The target was a putative toxin-antitoxin system toxin component of the PIN family, from an unclassified Candidatus Omnitrophota.

Target sequence: MVRVFLDANVYFAGCYSAKGASALLLKLAVRKRLQVVASRLVLREAERNLHAKADRKALRVFHRFLETATPRILRTPSAKTLAAYETIIHPKDVPVLAAAVEAKVDYLVTLDRRHFFAPLVEARIKSPRILAPGDFLQEWLSR

Starting nanobody, numbered sequentially along the chain: EVQLVESGGGVVQPGGSLRLSCVASRIDDGLILVAWYRQTPGNQRDWLATILIADSTDYADSVKGRFTVSRDNAKNTVYLQMNSLRPEDTALYYCRDLISGYWGQGTLVTVSS

All structures and outcomes here were predicted by computer, and none was tested experimentally.

The first design made two substitutions in the binder, Ile32Asp in CDR1 and Ile53Phe in CDR2. Both isoleucines had rested against the target's Arg40 and Leu43, with Ile32 also reaching its Ile73 and Ile53 its Arg44 and Glu47. What the pair did to predicted binding was strengthen it greatly, and this design became the incumbent. Asp32 formed salt bridges with the target's Arg40 and Arg44, while Phe53 extended to its Leu66. A carboxylate plausibly suited those arginines, though either substitution could have driven the gain.

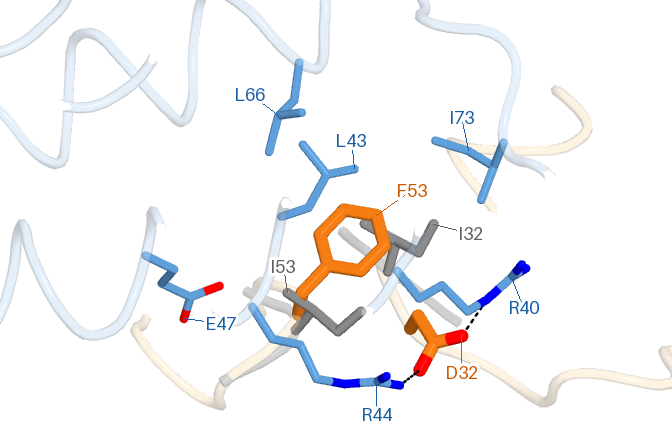
Ile32Asp and Ile53Phe near the target's Arg40, Leu43 and Arg44, with old side chains gray, new ones orange and target residues blue. In every panel, a dashed line is a polar contact in that particular model; a bond that most other predictions lack is treated as absent in the text.

Next came Asp32Glu and Leu33Ile, changing the salt-bridging aspartate and a neighbor that touched the target's Leu66. Predicted binding went down sharply. The binder could not be placed reliably, leaving no contacts to interpret. Even conservative substitutions alter reach and branching, which may have mattered here.

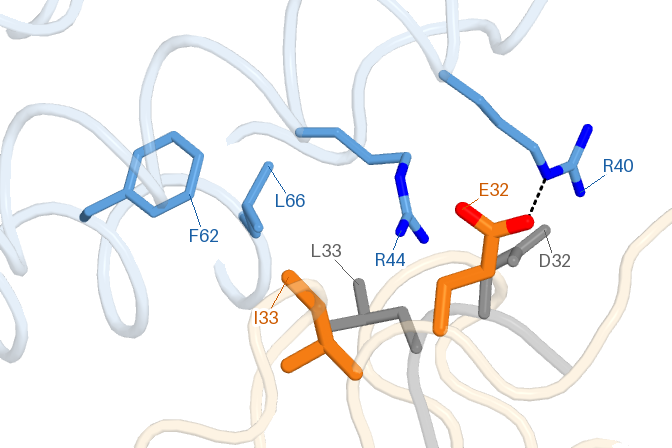
Asp32Glu and Leu33Ile with the target's Arg40, Arg44, Phe62 and Leu66.

Asp32Gln removed the charge facing the arginines, while Leu52Ala shortened a CDR2 side chain lying against the target's Glu47, Leu59 and His63. Computationally, this binder compared very unfavorably with the incumbent. No dependable pose emerged; lost charge pairing, lost nonpolar bulk or both could have been responsible.

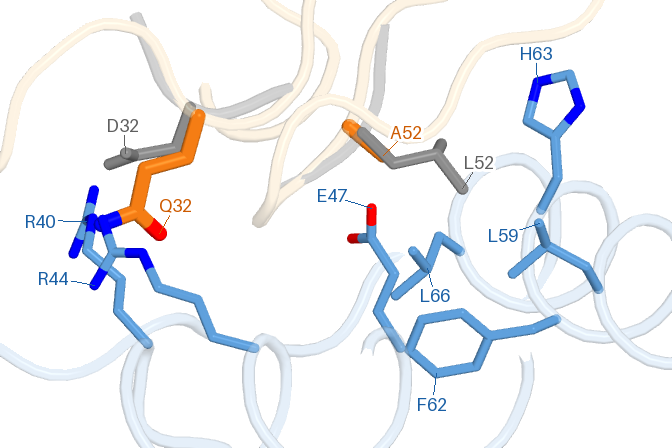
Asp32Gln and Leu52Ala laid onto the earlier pose, near the target's Arg40, Arg44, Glu47 and His63.

Leu52Asn made that same leucine polar, and Ala54Arg replaced a small residue beside the target's Glu47 and Arg48. The computed call was much worse. The pose shifted, with Asn52 hydrogen-bonding to Glu47 but leaving Leu59 and His63 of the target. The binder's Arg54 sat close to Arg48, so repulsion may have compounded the poorer packing.

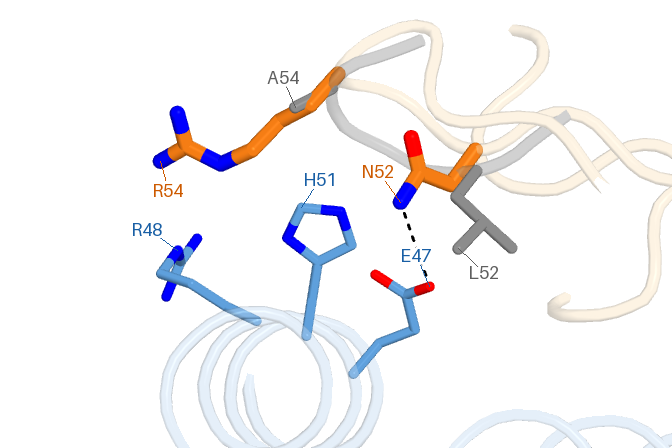
Leu52Asn and Ala54Arg with the target's Glu47, Arg48 and His51, the old binder laid onto the new pose.

Asp32Ser again gave up the salt bridges, and Phe53Ile restored the starting residue where the ring had met the target's Arg40, Leu43, Arg44 and Leu66. In the model, the pair appeared to leave the binder far worse at binding. Its position was uncertain, but undoing both earlier changes, including the charge, was a plausible cause.

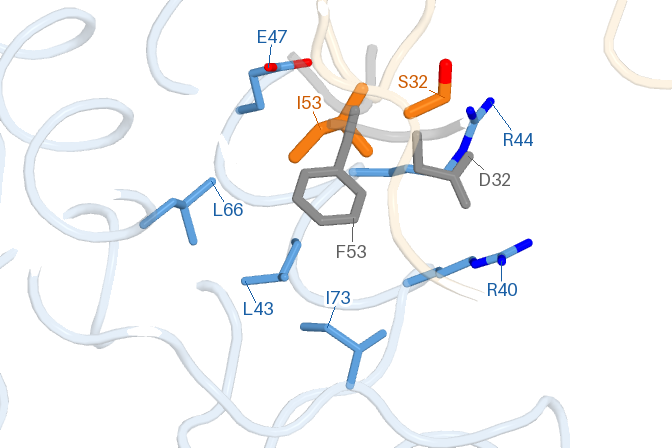
Asp32Ser and Phe53Ile near the target's Arg40, Leu43, Arg44 and Leu66.

Phe53Tyr added a hydroxyl to that ring, alongside Tyr59Leu at a CDR2 residue with a backbone hydrogen bond to the target's Arg60. Per the model, these probably lowered affinity a great deal. Without a trustworthy complex, the contacts offered no explanation.

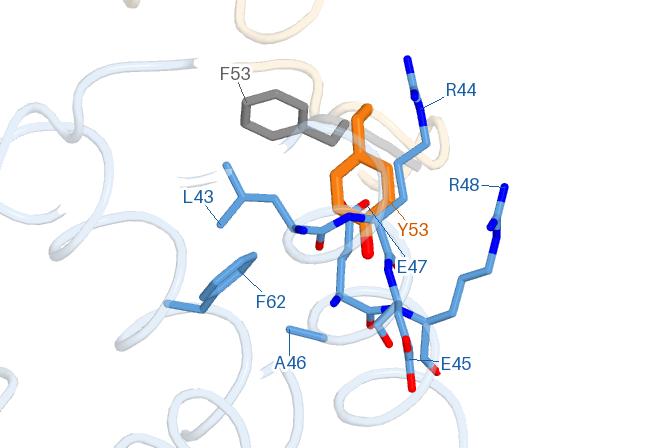
Phe53Tyr laid onto the earlier pose, near the target's Leu43, Arg44, Glu47 and Phe62.

Ala54Leu enlarged the residue beside the target's Glu47 and Arg48, and Ile99Ala trimmed a CDR3 residue touching its Ile73. Their predicted effect was to strengthen binding, making this the incumbent. Leu54 kept the backbone hydrogen bond to Glu47 and also reached the target's Arg44, while Ala99 still touched Ile73. The binder's framework residues Tyr37 and Trp47 engaged the target's Glu67, although Asp32 lost its bridge to Arg44. Leucine may have helped by covering the nonpolar stems of the charged side chains without adding positive charge.

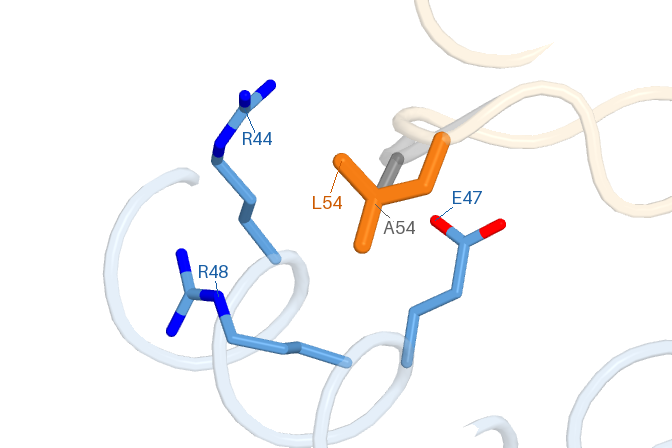
Ala54Leu with the target's Arg44, Glu47 and Arg48.

Ser56Ile replaced a CDR2 serine hydrogen-bonded to the target's Glu47 and His63; Arg96Asn changed a CDR3 residue that only grazed its Glu67 and Thr70. Modelled binding dropped steeply. Ile56 lay against the target's Glu47, His51 and Leu59 without the serine's hydrogen bonds, and Asn96 made no lasting contact. Packing apparently could not replace those polar bonds, though losing the arginine may also have hurt.

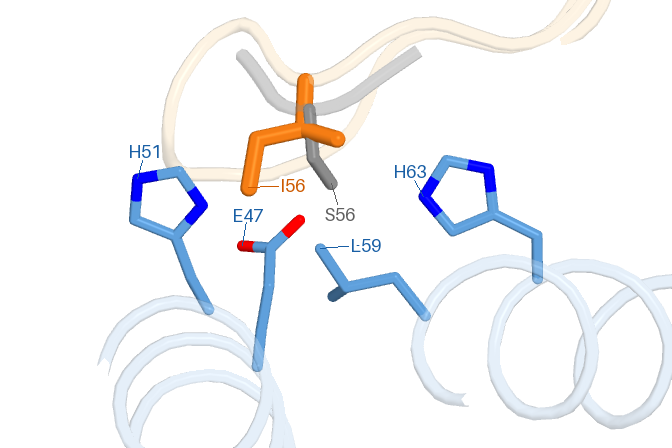
Ser56Ile with the target's Glu47, His51, Leu59 and His63.

Leu52Asn returned, now with Phe53Trp. The leucine had been nestled among the target's Glu47, Phe62, His63 and Leu66, and the phenylalanine against its Arg40, Leu43 and Arg44. The computation placed this binder far below the incumbent, with no reliable pose. It was another setback involving Leu52, although the larger tryptophan could have contributed.

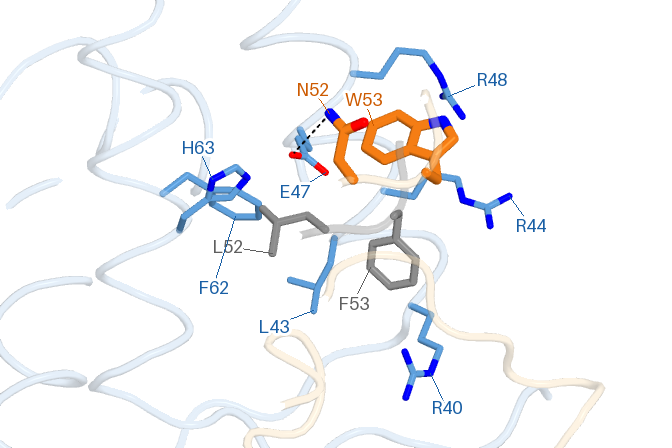
Leu52Asn and Phe53Trp near the target's Arg44, Glu47, Phe62 and His63.

Asp28Pro in CDR1 and Gly101Gln in CDR3 changed residues with no persistent target contact. The predicted verdict was better, and both were carried forward. Gln101 settled against the target's Thr70, and the binder's Arg96 gained a salt bridge to the target's Glu67 and a hydrogen bond to its backbone. Pro28 stayed clear of the target, so any contribution was presumably indirect, perhaps through stiffening its loop.

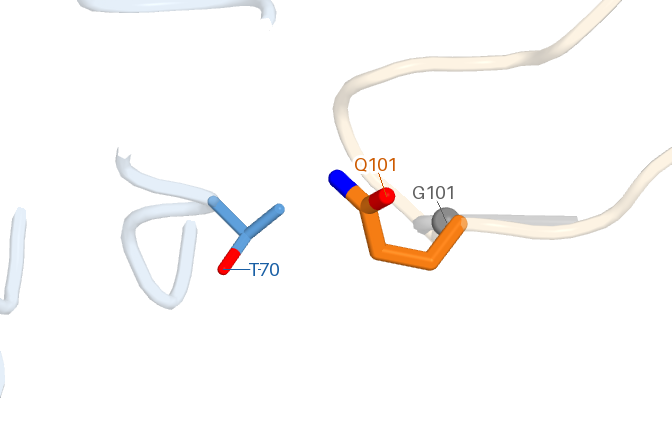
Gly101Gln with the target's Thr70.

Phe53Tyr was tried again at the ring beside the target's Arg40, Leu43 and Arg44, this time with Asp58Leu, at a CDR2 aspartate salt-bridged to its Arg60 and Arg64. In the model, the binder appeared no better or worse at binding, so the incumbent stayed. Tyr53 kept the ring's contacts, and Leu58 leaned on the target's Leu59, Arg60 and His63, perhaps offsetting the lost bridges. This cast suspicion on Tyr59Leu in the earlier tyrosine design, although the backgrounds differed.

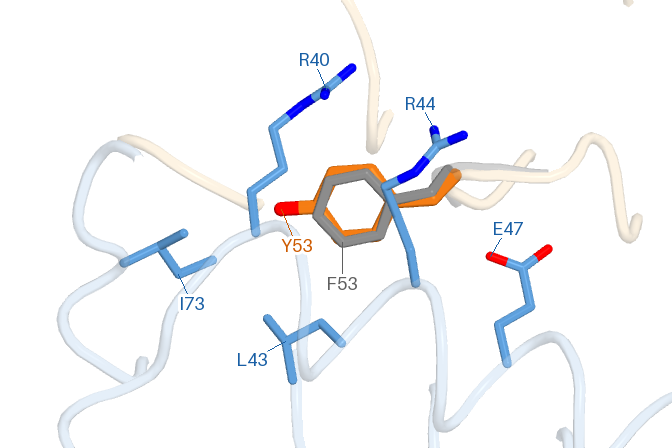
Phe53Tyr with the target's Arg40, Leu43, Arg44, Glu47 and Ile73.

Asp55Ser altered a CDR2 residue that merely brushed the target's Glu47, and Ser56Thr added a methyl group to the serine bonded to its Glu47 and His63. Per the model, these probably left affinity about the same, and neither was kept. Ser55 remained peripheral. Thr56 lost the bond to His63 but preserved those to Glu47, suggesting that a hydroxyl facing the glutamate was what mattered.

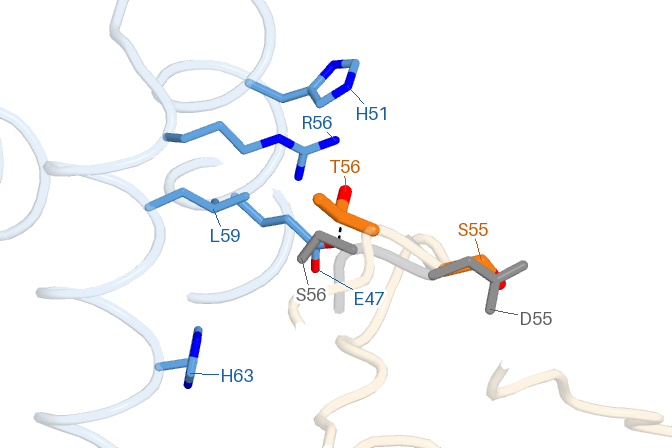
Asp55Ser and Ser56Thr near the target's Glu47, His51, Leu59 and His63.

Phe53Gln exchanged the ring against the target's Arg40, Leu43 and Arg44 for an amide, while Ser100Thr changed a CDR3 residue without steady contacts. Together they strengthened predicted binding and gave a new incumbent. Gln53 let go of Leu43 but stayed against both arginines and hydrogen-bonded to the backbone of Arg40. Thr100 remained unengaged, making the new bond the likelier, though unproven, explanation.

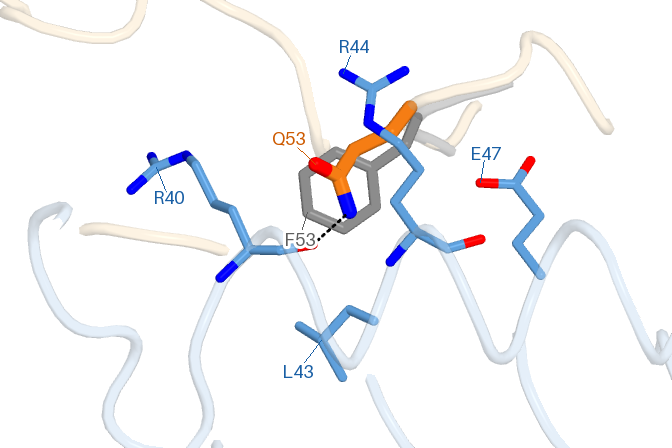
Phe53Gln with the target's Arg40, Leu43, Arg44 and Glu47.

Leu52Ala was then paired with Asp58Ile. The leucine had contacted the target's Glu47, Phe62, His63 and Leu66, and the aspartate its Arg60 and His63. Predicted binding fell heavily, and no credible pose was found. Because position 58 had tolerated leucine, shrinking Leu52 was the stronger suspect.

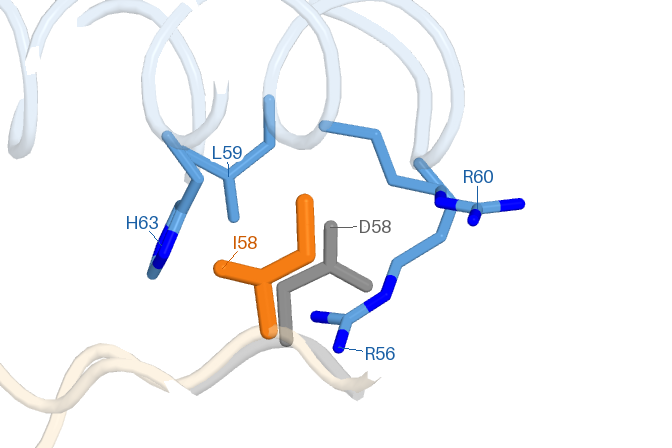
Asp58Ile laid onto the earlier pose, with the target's Arg56, Leu59, Arg60 and His63.

Asp32Ser removed the aspartate paired with the target's Arg40, and Leu98Ser replaced a CDR3 leucine resting on its Leu66. Computationally, this binder compared unfavorably with the incumbent. Ser32 only skimmed the target's Arg40 and Ile73, and Ser98 only Ile73. Both serines were probably too short to maintain the old interactions.

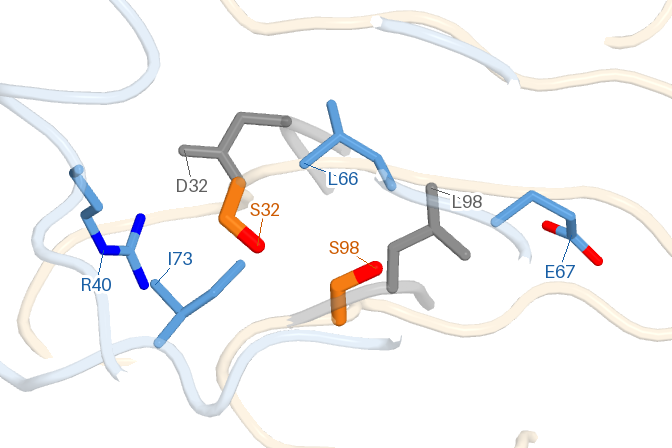
Asp32Ser and Leu98Ser with the target's Arg40, Leu66, Glu67 and Ile73.

The best design overall carried Asp28Pro, Ile32Asp, Ile53Gln, Ala54Leu, Ile99Ala, Ser100Thr and Gly101Gln. It had a confidently modelled interface and was predicted to bind far better than the starting nanobody.

Final sequence: EVQLVESGGGVVQPGGSLRLSCVASRIPDGLDLVAWYRQTPGNQRDWLATILQLDSTDYADSVKGRFTVSRDNAKNTVYLQMNSLRPEDTALYYCRDLATQYWGQGTLVTVSS

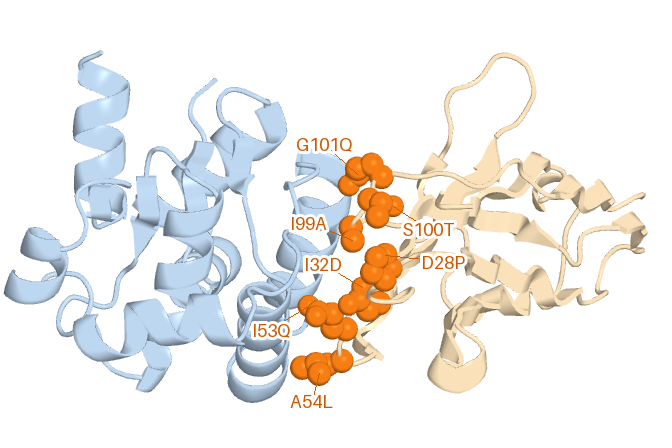
The final complex, with the target pale blue, the binder pale orange and side chains that differ from the start as orange spheres.

Substitutions always came in pairs, so preferences at single positions remained inferences. On this largely helical, arginine-rich surface, the predictions favored aspartate at binder position 32, joining Asp29 against the target's Arg40. They favored leucine at 52 against the target's Phe62, His63 and Leu66, and a small hydroxyl side chain at 56 facing its Glu47, which also bonded to the CDR2 backbone. Glutamine at 53 and leucine at 54 suited the target's stretch from Arg40 to Arg48, while position 58 accepted aspartate or leucine. The binder's Tyr37, Trp47 and Arg96 held the target's Glu67, with Leu98, Ala99 and Gln101 covering its Leu66, Ile73 and Thr70. The predictions argued against replacing Asp32, making position 52 small or polar, removing the hydroxyl at 56, or placing a positive charge beside the target's Arg48.